# A nanobody interface on the helices of a NIPSNAP protein

A phenylalanine, its ring flanked by isoleucines and a proline, distinguishes the helical site studied here. The target was a NIPSNAP domain-containing protein from Bacillaceae, possibly a single domain of it, and the binder was a nanobody. All structures and outcomes were computed rather than measured, so every effect on binding is a prediction.

Target sequence: MVIYRVKTYKISEKNLELFNEFFIQYLFPNQIKNGSSLIGRWVNSSKNKVTAIWAYENYNHYEEIERKIRQTKMHKEAKKRKKELPKLFISSSQEFWEMTGDYKEKERNSSETVDI

Starting nanobody: QVQLQESGGGLVQAGGSLRLSCAASGSTSLIFNKGWYRQAPGKEREFVAGINVIDNTEYADSVKGRFTISRDNAKNTVYLQMNSLKPEDTAVYYCAVGFRWLGNRVATRASEYDYWGQGTQVTVSS

Residues are numbered sequentially along each chain, without an antibody numbering scheme. In the starting model, the target's F28 was met by the binder's F32 (CDR1), V53 (CDR2) and W101 (CDR3). Binder I54 rested on the target's P29, I32 and K33, while binder S29 and L30 lay against target E17, E21 and I24. The binder's T28 and framework N76 donated hydrogen bonds to target E21, and framework N73 engaged target Q25 and Y26.

All substitutions were in the nanobody. Each trial was built on, and compared with, the best design up to that point, called the reference.

## CDR1 and the hydrophobic patch

Trial 1, L30F/W101F, underperformed the starting design in silico. In CDR1, F30 kept the leucine's contact with target I24 and also reached N20. In CDR3, F101 still lay on target F28 and added I32, while binder S29 gained a hydrogen bond to the backbone of target E17. These gains did not explain the result, and the starting design remained the reference.

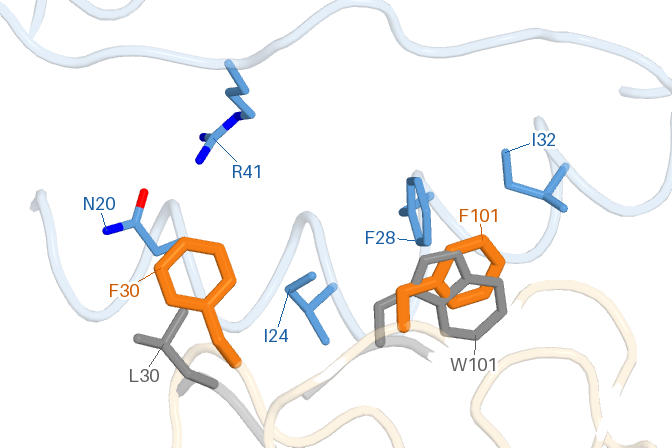
W101F and L30F near target N20, I24, F28 and I32, with old side chains in gray, new ones in orange and target residues in blue. Each close-up shows one of several predicted models, with close polar atoms joined by dashes; the discussion ignores those that don't recur across predictions.

With S29G/A110P, trial 2 outperformed the reference in silico. Serine 29 had packed against target E17 and E21, whereas glycine only grazed N20, E21 and I24, and binder L30 loosened its hold on I24. Position 110 in CDR3 had no stable target contact in either form. Glycine may have eased the CDR1 backbone, or proline may have stiffened CDR3, but the two effects could not be separated. Both substitutions were carried forward.

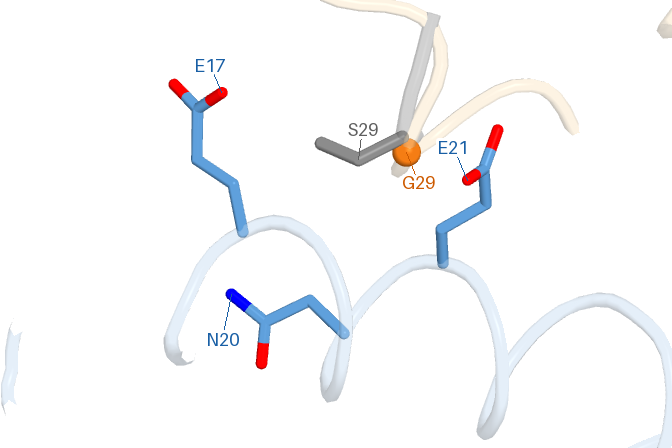
S29G beside target E17, N20 and E21.

Trial 3 made four CDR1 substitutions, S27V/G29D/L30F/F32Y, and underperformed by a wide margin in silico. No reliable binding pose emerged, so only the old contacts offered clues. Binder positions 27, 29 and 30 had touched the target lightly, but F32 had packed against target I24 and F28, where a tyrosine hydroxyl might have lacked a partner. The new aspartate could also have been repelled by target E21.

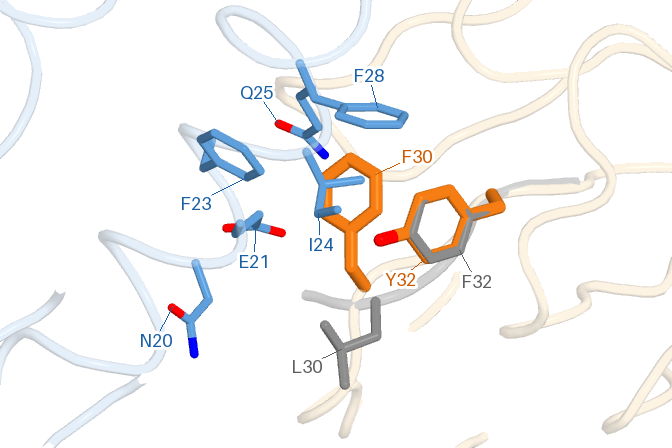
F32Y and L30F laid onto the earlier design's pose, near target N20, E21, I24 and F28.

## CDR2 and the surface around target P29

I54Q/N104M, in trial 4, also greatly underperformed in silico and could not be placed on the target with confidence. The isoleucine had covered target P29, I32 and K33, whereas N104 in CDR3 had only brushed I32. A polar amide plausibly suited that largely aliphatic surface less well, although the methionine may have contributed.

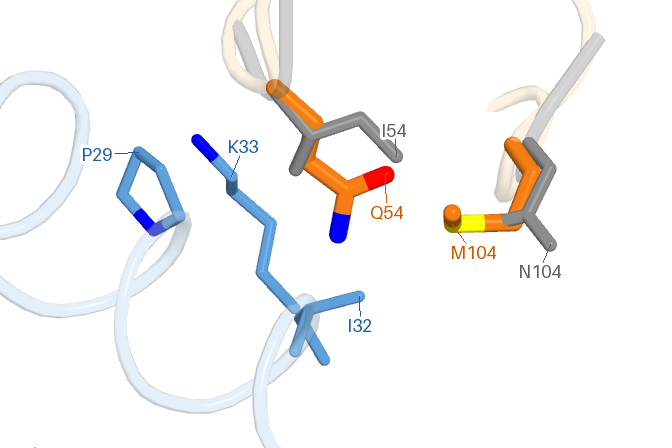
I54Q and N104M laid onto the earlier design's pose, beside target P29, I32 and K33.

Trial 5 combined S27P/T28S/F32L/V53P, and the variant heavily underperformed the reference in silico. Its pose was uncertain. Binder T28 had hydrogen-bonded to target E21, F32 had packed on I24 and F28, and V53 on F28 and P29. Serine preserved a hydroxyl, but leucine removed an aromatic ring, and the prolines could have distorted both loops. No single cause was identifiable.

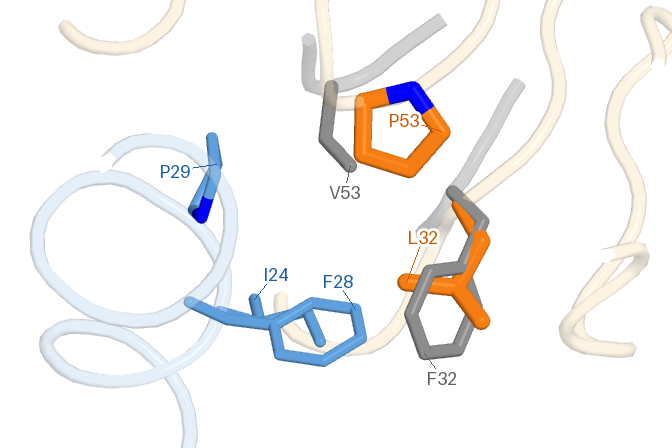
V53P and F32L with target I24, F28 and P29.

## CDR1 along target E17 to I24

In trial 6, G29F/I31F markedly underperformed in silico. The binder's F29 made no lasting contact where glycine had skimmed the helix, and F31 touched target I24 as lightly as isoleucine had. Binder N76 lost its hydrogen bond to target E21. The bulky rings apparently disturbed the polar contacts without adding useful packing.

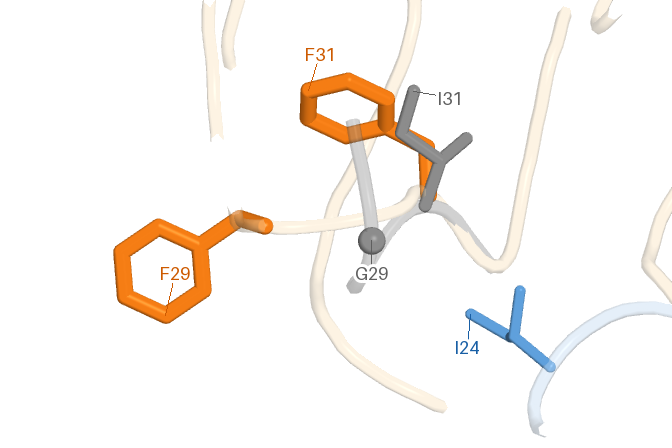
G29F and I31F near target I24, with the old binder laid onto the new pose.

Trial 7 introduced G29A/D55E/N104G/T108V and outperformed the reference in silico. Alanine 29 packed against target E17 and E21, and binder L30 regained its packing on I24. In CDR2, E55 stayed in marginal contact with target K33, as aspartate had been. In CDR3, G104 gave up a glancing contact with target I32, and position 108 remained without a stable partner. A methyl group fitting closely against the helix was the most visible explanation, though it was not tested alone. All four substitutions were retained.

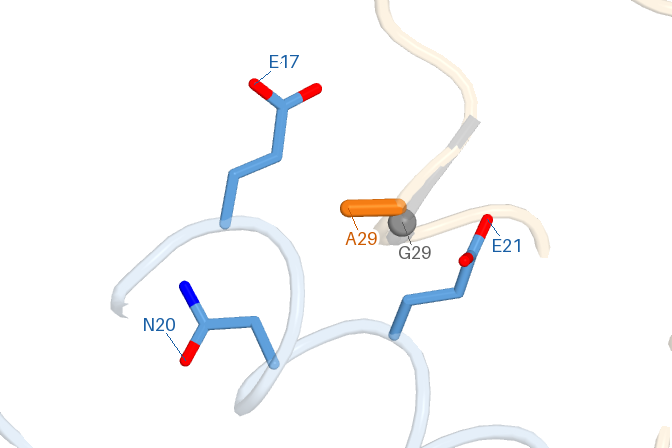
G29A against target E17, N20 and E21.

The pair L30G/N33G, tested in trial 8, outperformed that design in silico. Glycine 30 gave up most of the leucine's packing on target I24, and binder position 33 had no steady contact before or after. Elsewhere, framework A74 came to rest on target R81. The glycines may have let CDR1 relax and the framework settle closer, suggesting that a side chain at position 30 was dispensable. This variant became the reference.

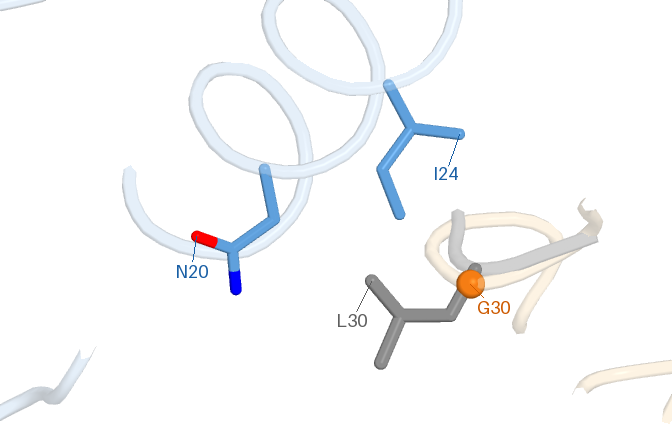
L30G beside target N20 and I24.

## The flanks of the site and its aromatic centre

Trial 9, G26R/S27T/A29S/I54L, underperformed in silico. Binder G26 had barely reached target E17, while arginine packed on E17, L18 and E21 and formed a salt bridge with E21. T27 stayed peripheral, and L54 preserved the isoleucine's packing and added a backbone hydrogen bond to target K33. However, S29 lost the alanine's contacts with target E17, N20 and E21, binder T28 lost its bond to E21, and A74 left target R81. The arginine may have competed with T28 for the same carboxylate.

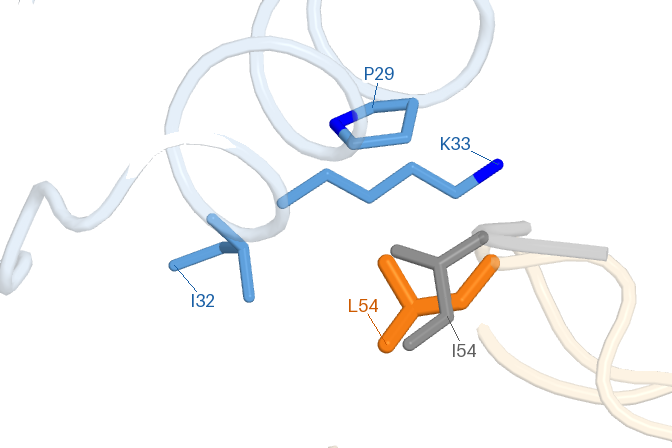
I54L with target P29, I32 and K33.

For G26T/A29L/F32Y/E55F, trial 10 returned a severe underperformance in silico. No trustworthy pose was obtained. Binder positions 26 and 55 had contributed little, but A29 and F32 had both packed on the target. Leucine may have been too large for the space against target E17, N20 and E21, and tyrosine again brought a hydroxyl to the nonpolar patch.

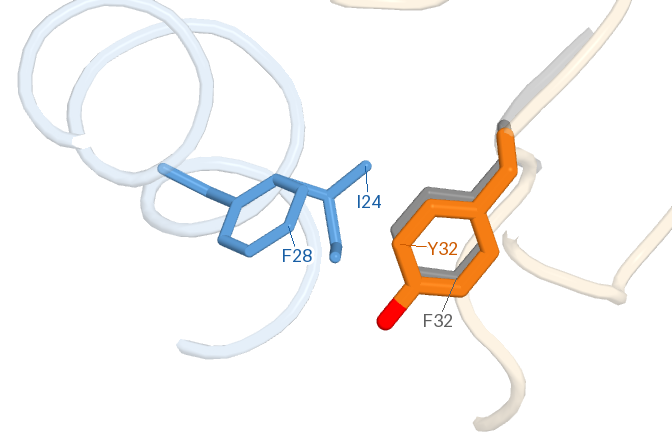
F32Y beside target I24 and F28.

G26L/I31V underperformed the reference in silico in trial 11. Binder L26 had no stable contact, while V31 exchanged a light touch on target I24 for a backbone hydrogen bond to Q25. Binder S27 now packed on and hydrogen-bonded to target E17, and T28 added a backbone bond to E21. In the framework, however, N73 stopped packing on target Q25 and A74 on R81. The CDR1 gains seemed to come at the framework's expense.

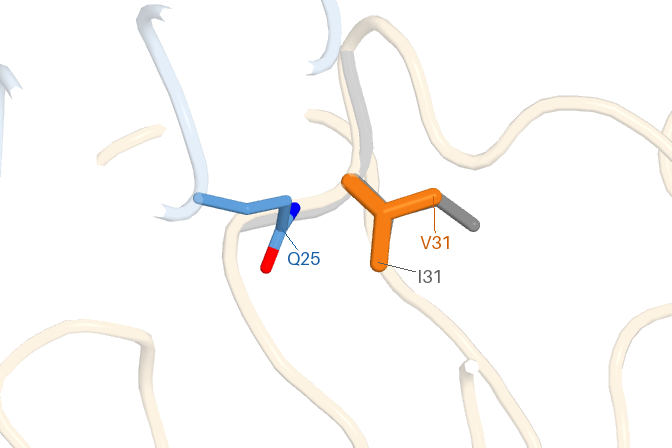
I31V next to target Q25.

Trial 12 paired A29H/F32V, which strongly underperformed in silico. The models gave no dependable pose. Histidine put a ring where a methyl group had fitted against target E17, N20 and E21, and valine was probably too short to span target I24 and F28. Either could have sufficed.

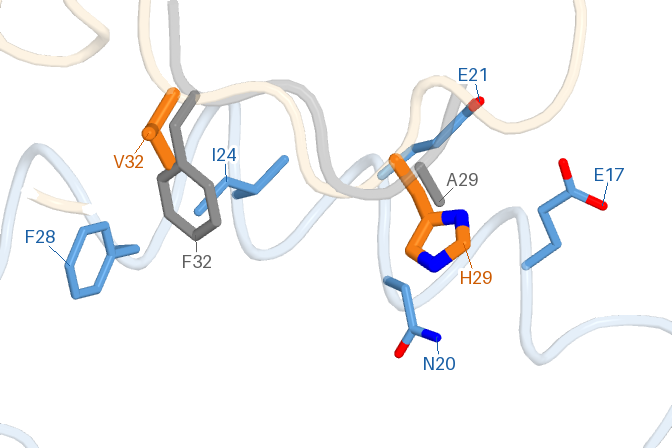
A29H and F32V with target E17, N20, E21, I24 and F28.

## Binder position 53 against target F28 and P29

In trial 13, S27T/A29L/V53L/E55D underperformed sharply in silico and left the pose unresolved. Binder positions 27 and 55 had been marginal, and their substitutions were conservative. The leucines were likelier causes, since they enlarged one side chain packed against target E17, N20 and E21 and another packed against F28 and P29.

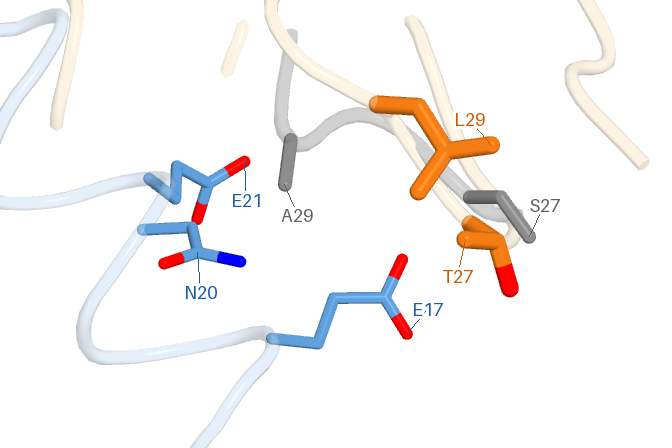
A29L and S27T laid onto the earlier design's pose, beside target E17, N20 and E21.

A large underperformance in silico followed G26A/V53M in trial 14. Again no convincing pose was found. The long, flexible methionine may have fitted target F28 and P29 less well than compact valine. Alternatively, although binder G26 hardly touched target E17, it may have allowed a loop conformation that alanine disfavored.

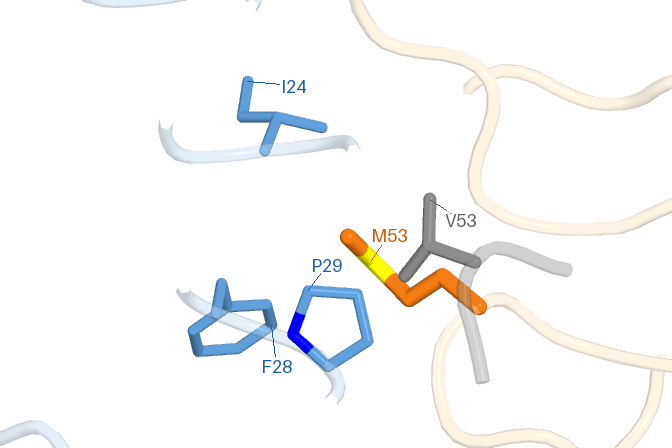
V53M near target I24, F28 and P29.

Trial 15, T28I/V53I, substantially underperformed the reference in silico. Binder I53 kept the contacts with target F28 and P29 and extended to I24. Binder I28 packed on target E21 but could not supply the threonine's hydrogen bond. N76 also lost its bond to E21, and A74 left target R81. Depriving the carboxylate of its donors was a plausible cost, although the larger residue at position 53 might also have shifted the binder.

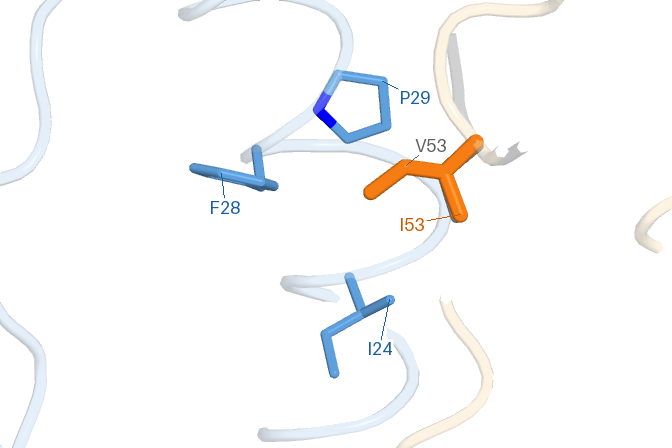
V53I against target I24, F28 and P29.

## What the site asks of a binder

The best design overall was that of trial 8, which carried S29A/L30G/N33G/D55E/N104G/T108V/A110P. It far outperformed the starting nanobody in silico, and its interface was predicted with confidence.

Final nanobody: QVQLQESGGGLVQAGGSLRLSCAASGSTAGIFGKGWYRQAPGKEREFVAGINVIENTEYADSVKGRFTISRDNAKNTVYLQMNSLKPEDTAVYYCAVGFRWLGGRVAVRPSEYDYWGQGTQVTVSS

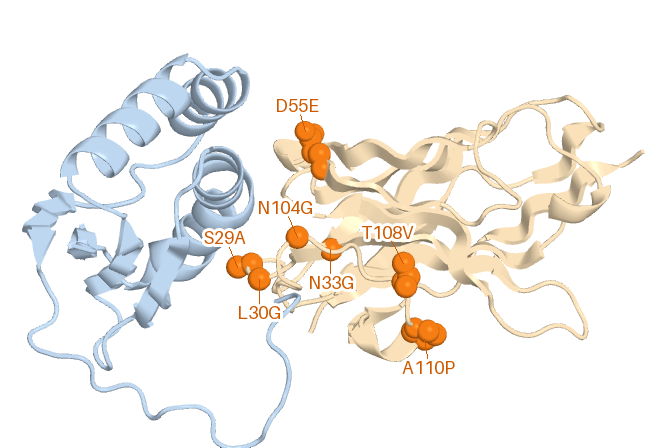
The final complex, with the target in pale blue, the binder in pale orange and the side chains that differ from the start as orange spheres.

The predictions favored a hydrophobic centre, with binder F32 across target I24 and F28, W101 on F28, a compact V53 on F28 and P29, and an aliphatic I54 over P29, I32 and K33. Beside it, they favored hydrogen-bond donors, with binder T28 and N76 serving target E21, and N73 and N76 serving Q25. The framework added packing through N73 on target Q25 and Y26 and A74 on R81. CDR1 fared best with small residues: alanine at position 29 and glycine at 26 and 30.

Because substitutions always came in groups, the cautions remained inferences. The models argued against bulk or negative charge at binder position 29, replacing F32 or G26, enlarging V53, a polar residue at 54, and removing the hydroxyl at 28. Extra contacts did not improve predicted binding when they came with the loss of the hydrogen bonds to target E21 or of the framework's packing.